Scientist: The target is pyridoxamine 5'-phosphate oxidase from Actinomycetes, possibly just one domain of it: MKGQELGVLTRRQCLDLLERVRVGRLVFTEDALPAVQPVNFRLWHDDVVIRVAGGPKLTAAIEHQVVAFQADELDADLRTGWSVTVVGHAEPITDVDEQVQIAGTFVHPWAEGRRDHFVRIRTEKVTGRVLRDHATPHYQGNNTTGEFQDSARQAHM

The starting design is a 71-residue minibinder: GKTIREWAERARRLFRELLSEASPEQAEFLRAAEALDSSIFSELLRDPKGTPELAQFYFESFRDRSENIMS

Where does it sit on the target?

Colleague: Every structure and binding effect here is computed, not measured. The binder lays helices 2 and 3 across the target's strands. From helix 2, F29 rests against a patch that includes target V66 and V87, while L36 lies among target R25, V27, A68, Q70 and T85. From helix 3, F57 meets target L6, S83, R129 and L131, Y58 hydrogen-bonds to target D72, and D64 forms a salt bridge with target R129.

Scientist: Would I40E, in the binder's helix 2, be a gain or a loss for binding?

Colleague: A large predicted loss. I40 only grazes target R25 and Q70, and with glutamate there the binder has no reliable placement. A nearby arginine might look like a partner for an acid, but the isoleucine may be supporting the binder's own packing, where a charge would be costly.

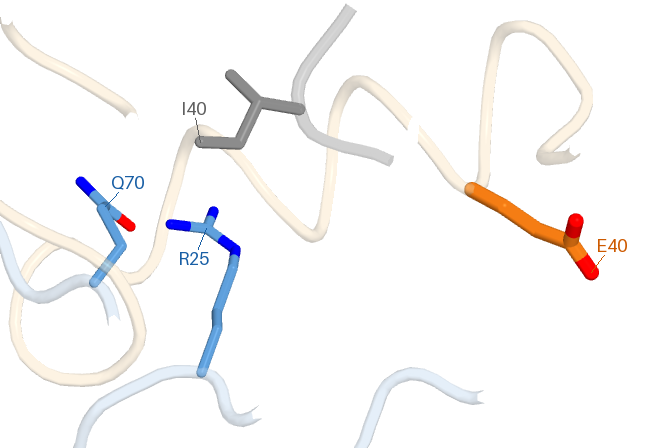
Binder I40E is laid onto the earlier pose, with the old side chain gray, the new one orange, and target R25 and Q70 blue. Here and below, any dashes link polar atoms that lie close in one sampled model; the text counts only contacts that most of the models share.

Scientist: Does the F29I mutant, also in helix 2, represent an improvement?

Colleague: No, a severe regression is predicted. F29 spans target V66, V87, G88, H89, E124 and K125, whereas the mutant's position is uncertain. Isoleucine is shorter and branches near the backbone, so it may fit that patch poorly in this design.

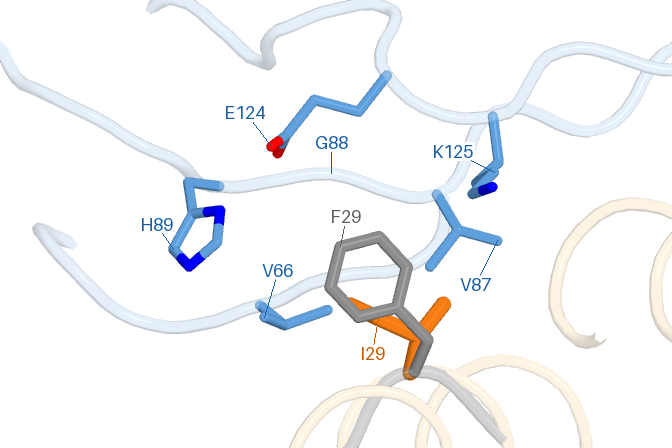
Binder F29I is laid onto the earlier pose beside target V66, V87, H89 and K125.

Scientist: Any binding benefit from F29L?

Colleague: None. It's a major predicted liability. The ring's broad contact again gives way to an uncertain pose. Leucine suits helices better than isoleucine does, so branching near the backbone is unlikely to explain both results. In the starting design, simply staying hydrophobic here seems insufficient.

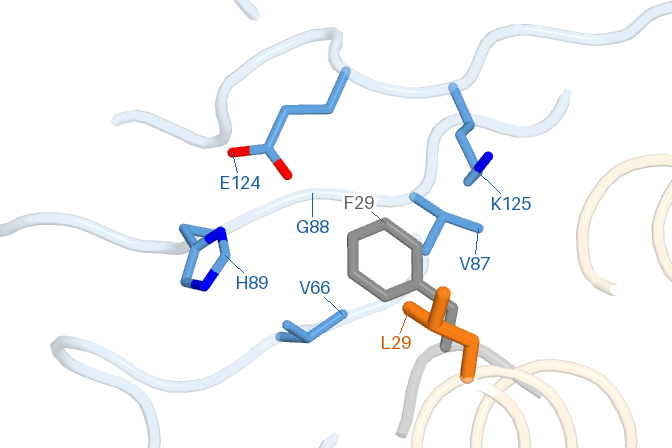
Binder F29L is shown with target V66, V87, H89 and K125.

Scientist: Will E60W, in helix 3, let the binder engage the target more strongly?

Colleague: No, far less strongly, by prediction. E60 lies against target R129. Tryptophan keeps that contact and reaches target L6, while binder R65 trades target V87 for T127. The extra surface probably fails to repay the loss of a negative charge beside the arginine.

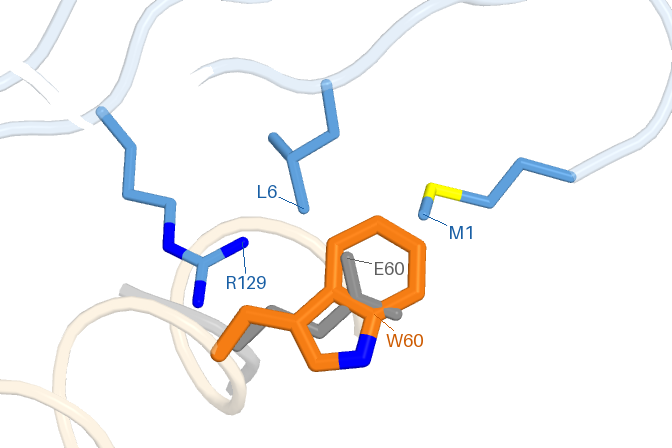
Binder E60W is shown with target M1, L6 and R129.

Scientist: What is the expected outcome of A35V, in helix 2, relative to the running best?

Colleague: Likely much impaired. Alanine just brushes target V27 and P34. Valine presses against both, but binder F57 loses target L6. Added bulk may disturb the fit farther along the interface, and valine is also less comfortable in a helix.

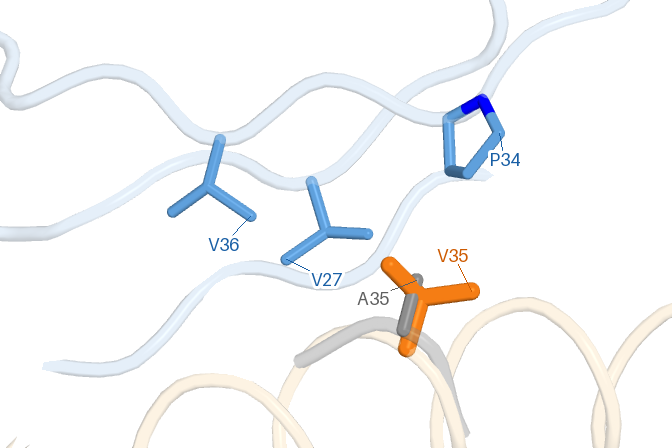
Binder A35V is shown with target V27, P34 and V36.

Scientist: Would G50A, in the loop between helices 2 and 3, be a gain or a loss?

Colleague: A predicted gain, and it becomes the running best. Glycine has no lasting contact with the target, while alanine lightly touches target L78. That small touch may help, or alanine may restrict a flexible loop to a useful shape.

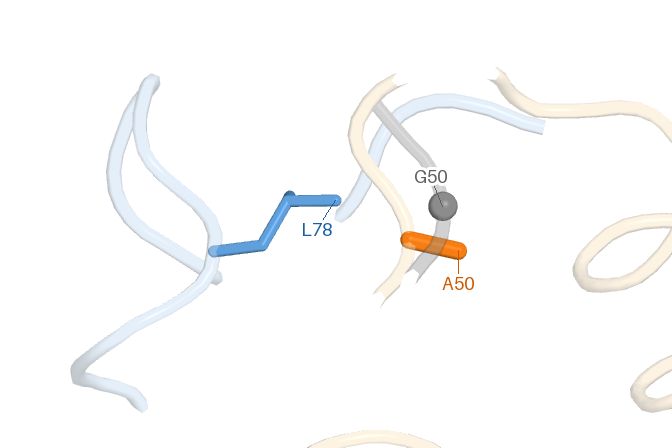
Binder G50A is shown with target L78.

Scientist: With G50A carried forward, is L54Y in helix 3 an improvement?

Colleague: No, a large modelled regression. L54 makes a hydrophobic contact with target L78, and the tyrosine mutant cannot be placed with confidence. A longer, rigid side chain with a polar tip may not fit against this target loop.

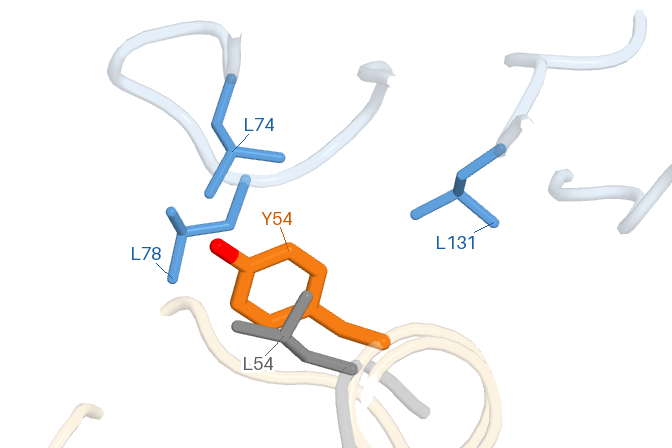
Binder L54Y is shown with target L74, L78 and L131.

Scientist: Any benefit from R46K, in helix 2?

Colleague: None. Predicted binding is far worse, although the swap preserves the positive charge. Neither arginine nor lysine keeps a steady hold on the target, so the contacts don't explain this result.

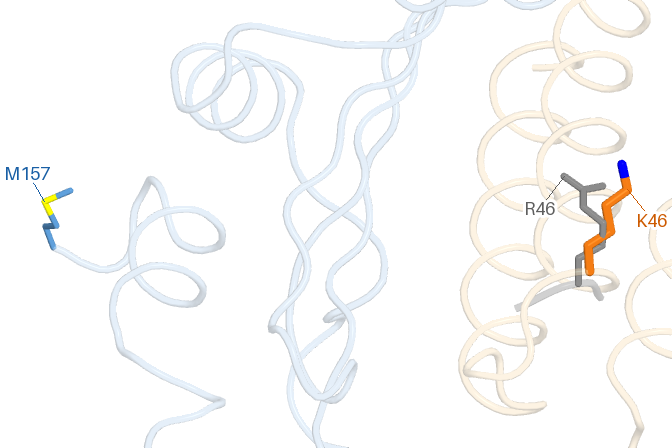
Binder R46K is shown with target M157.

Scientist: Will L36F, in the same helix, make the binder hold more strongly?

Colleague: No, it's expected to hold much less strongly. Leucine touches target R25, V27, A68, Q70 and T85, and phenylalanine retains only V27 and Q70 of those. The larger residue reaches less of the site, which suggests that a flat ring is the wrong shape here.

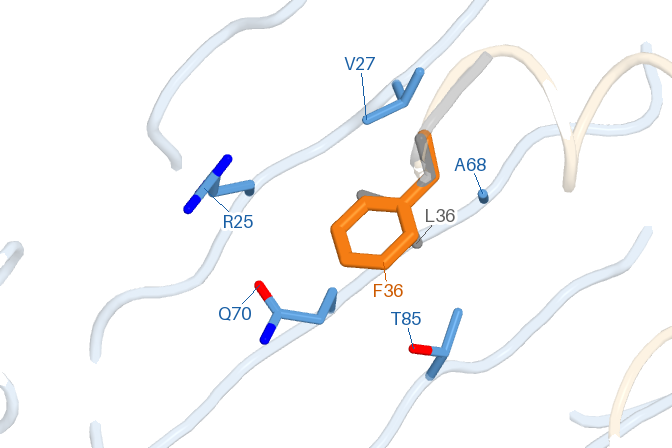
Binder L36F is shown with target R25, V27, A68, Q70 and T85.

Scientist: How should Y58W, in helix 3, compare with the running best?

Colleague: Binding is predicted to be badly impaired. Tyrosine hydrogen-bonds to target D72 and leans on target L74. Tryptophan rests against target D72 and S83 without that bond. The pose also shifts, bringing helix 2 toward target T29 and P34 and taking binder F29 off target V87 and H89. The tyrosine hydroxyl plausibly helps to position the binder.

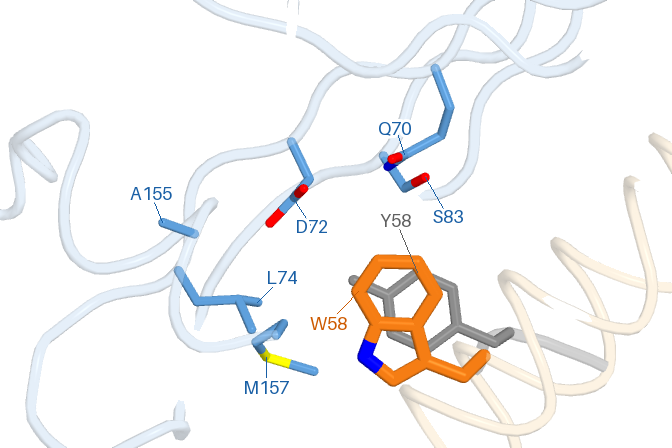
Binder Y58W is shown with target Q70, D72, L74 and S83.

Scientist: Would D47N, in the binder's connecting loop, be a gain or a loss?

Colleague: A computed gain, so it joins G50A in the running best. Aspartate and asparagine both just skim target L78, which leaves the contacts with no explanation. One possibility is that removing a negative charge helps near the target loop that carries D77.

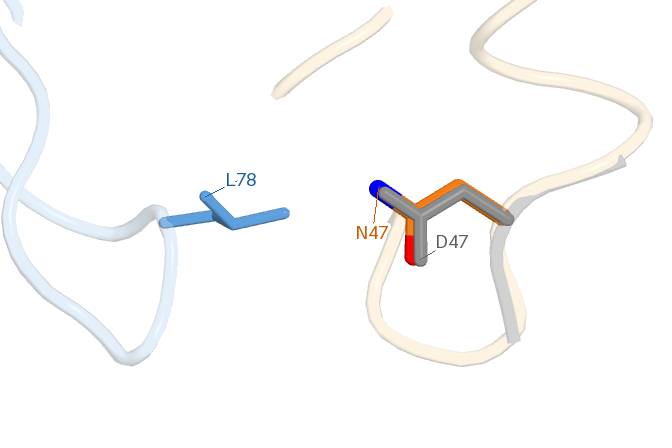
Binder D47N is shown with target L78.

Scientist: Does R65I, in helix 3, improve on that design?

Colleague: No, the prediction is a steep regression. Arginine hydrogen-bonds to target T85 and lies across target T85 and V87. Isoleucine touches only the threonine, with no bond. Helix 3 picks up contacts with target L74, W82 and T127, but binder A32 loses target V66 and binder L36 loses target T85. Arginine's reach and polar tip may both matter.

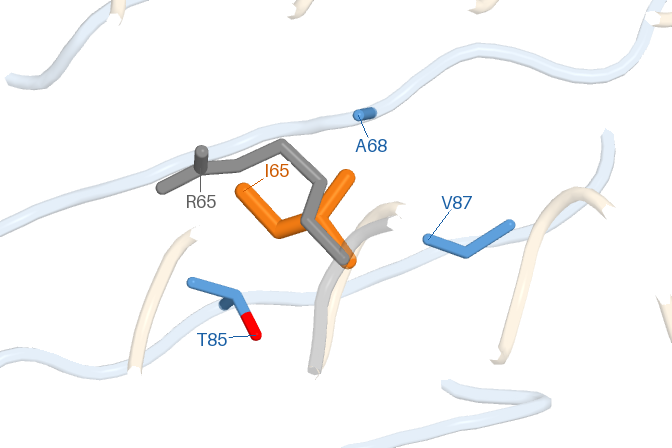
Binder R65I is shown with target A68, T85 and V87, with the old binder laid onto the new pose.

Scientist: Any binding benefit from E28F, in helix 2?

Colleague: None. It's modelled as a serious liability. Glutamate rests against target V66, and with phenylalanine no dependable pose emerges. Having a valine for a neighbour apparently doesn't mean that this position wants a hydrophobic residue.

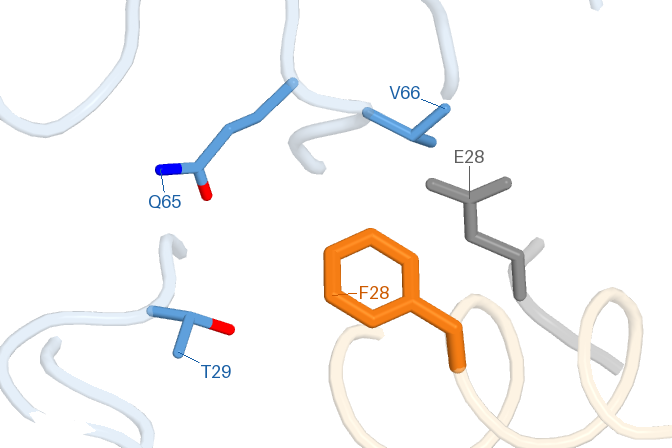
Binder E28F is shown with target T29, Q65 and V66.

Scientist: Will S61D, in helix 3, let the binder engage more strongly?

Colleague: No, far less strongly in the prediction. Serine scarcely reaches target R129. Aspartate makes fuller contact with it but forms no salt bridge, and binder K49 loses target L78. The swap may bring a charge into the interface without pairing it well enough to offset the loss of surrounding water.

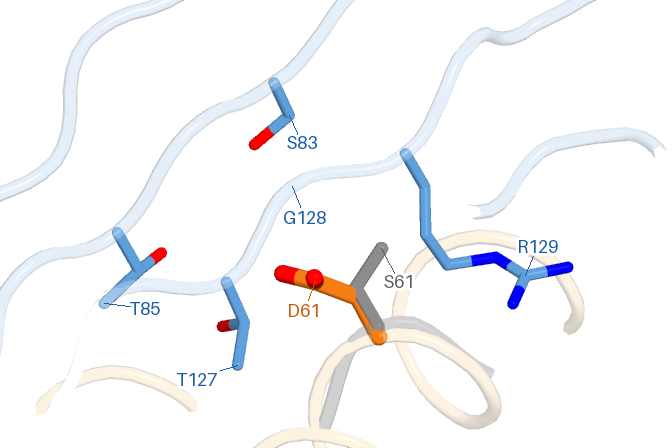
Binder S61D is shown with target S83, T85, T127 and R129.

Scientist: Give me the expected outcome of K49A, in the connecting loop, relative to the running best.

Colleague: Likely greatly impaired. Lysine hydrogen-bonds to the backbone of target A76 and lies along target L78. Alanine keeps only a faint touch on that leucine. Lysine seems to serve twice here, with its carbon chain covering a hydrophobic surface and its amine available for bonding.

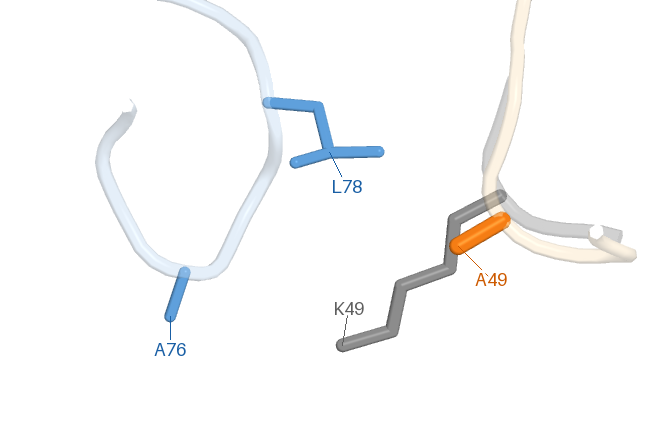
Binder K49A is shown with target A76 and L78.

Scientist: Would E28I, in helix 2, be a gain or a loss?

Colleague: A large predicted loss. The pose shifts, and where glutamate meets target V66, isoleucine meets target T29, A32, L33 and P34. Binder F29 leaves target V87, H89 and E124 for target V27, V67 and A68. Both hydrophobic swaps of E28 fare badly, so glutamate's polarity or charge may be useful there.

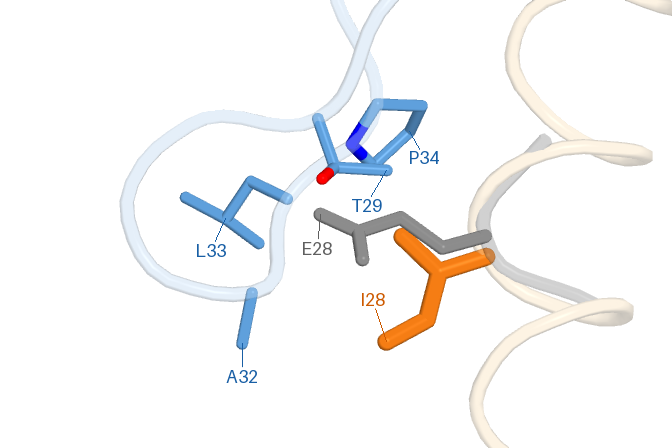
Binder E28I is shown with target T29, A32, L33 and P34, with the old binder laid onto the new pose.

Scientist: Is the D64F mutant, in helix 3, an improvement?

Colleague: No, a major predicted regression. Aspartate forms a salt bridge with target R129, though it also sits near the like charge of target E5. Phenylalanine touches target V8 instead. Binder E60 loses its own contact and salt bridge with target R129, and binder K49 loses target L78. Giving up those charge pairs probably outweighs any relief from repulsion.

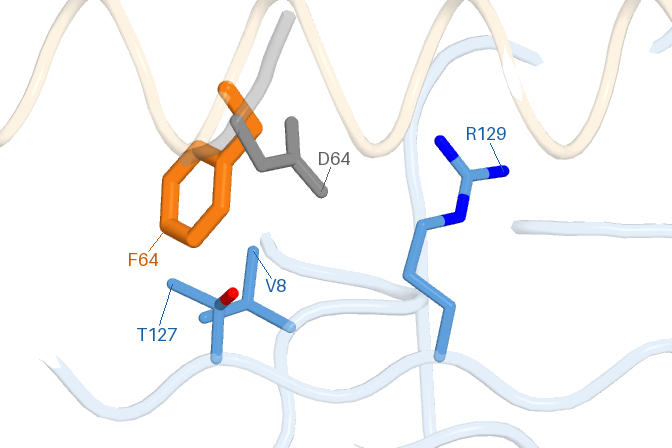
Binder D64F is shown with target V8, T127 and R129.

Scientist: Any binding benefit from F29L on the running best?

Colleague: Yes, a predicted benefit, and the swap is kept. Of the phenylalanine's partners, leucine retains only target V66, and it adds target V27 and V67 as the pose shifts. Binder E28 moves from target V66 to T29, binder A32 moves from target V66 and V67 to P34, and binder L36 gains target V36.

The same swap does very badly in the starting design, which differs only in lacking G50A and D47N. The altered loop may let helix 2 settle into another position, though neither loop swap can be credited alone.

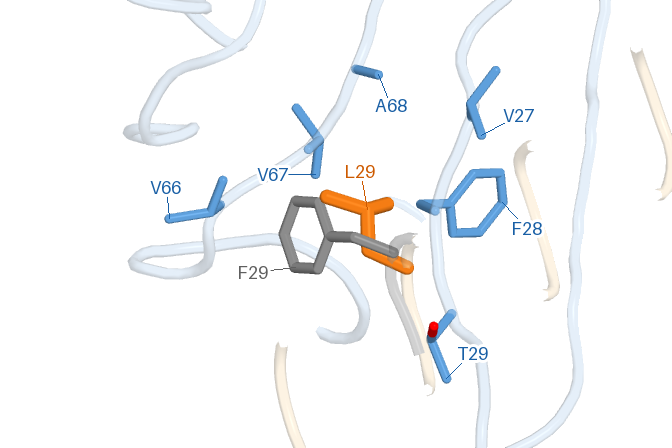
Binder F29L is shown with target V27, T29, V66 and V67, with the old binder laid onto the new pose.

Scientist: Will T51N, in the connecting loop, let the binder engage more strongly?

Colleague: No, it's predicted to engage much less strongly. Threonine both hydrogen-bonds to target Q4 and nestles against it, while the mutant has no trustworthy placement. Asparagine can form hydrogen bonds too, so threonine's particular geometry may be what counts.

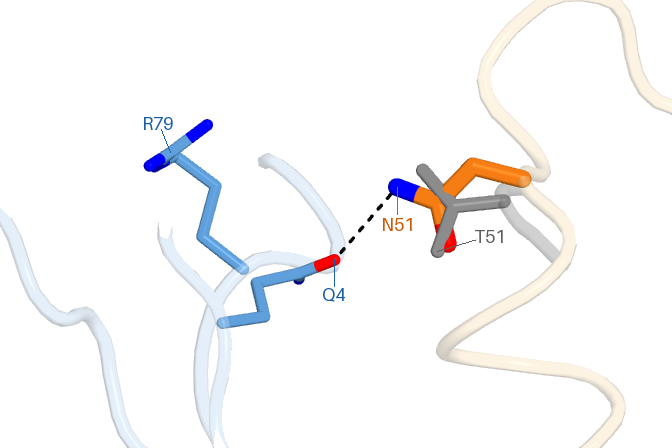
Binder T51N is shown with target Q4 and R79.

Scientist: Which design comes out best overall?

Colleague: The one carrying F29L, D47N and G50A. It is predicted to bind far better than the starting design, and its interface is modelled with confidence. Its sequence is: GKTIREWAERARRLFRELLSEASPEQAELLRAAEALDSSIFSELLRNPKATPELAQFYFESFRDRSENIMS

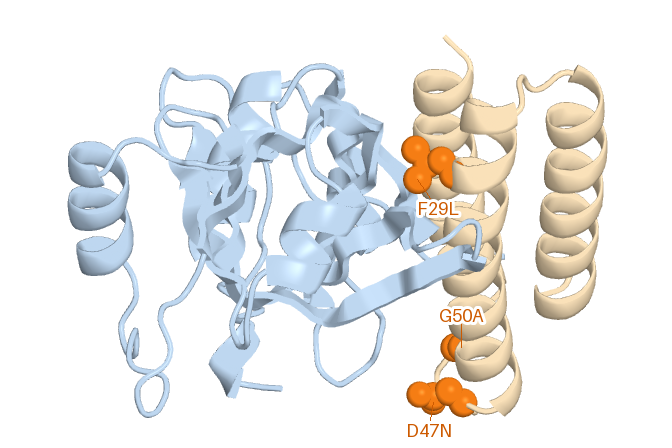
The whole final complex is shown with the target pale blue, the binder pale orange, and the side chains that differ from the start as orange spheres.

Scientist: So what does this target want from a binder?

Colleague: On helix 2, the predictions favor leucine at 36, against target R25 and V36, and a hydrophobic residue at 29 beside target V66. Leucine is preferred at 29 with the altered loop, and phenylalanine with the original one. They also favor keeping binder E28, A35, I40 and R46.

In the connecting loop, they favor neutral N47 and small A50, with K49 reaching target A76, D77 and L78, and T51 bonding to target Q4.

On helix 3, they favor leucine at 54 against the target's leucines, tyrosine at 58 for target D72, acids at 60 and 64 for target R129, a small neutral residue at 61, and arginine's long chain at 65 over target T85. Binder F57 makes broad contact around target W82 and L131, and binder N68 and S71 hydrogen-bond to target K125, though no swap tests these positions.

The predictions disfavor extra bulk at binder positions 35, 36, 54 and 58, new acids at 40 and 61, and hydrophobic replacements for the charged residues at 28, 49, 60, 64 and 65, even when the replacement makes new contacts.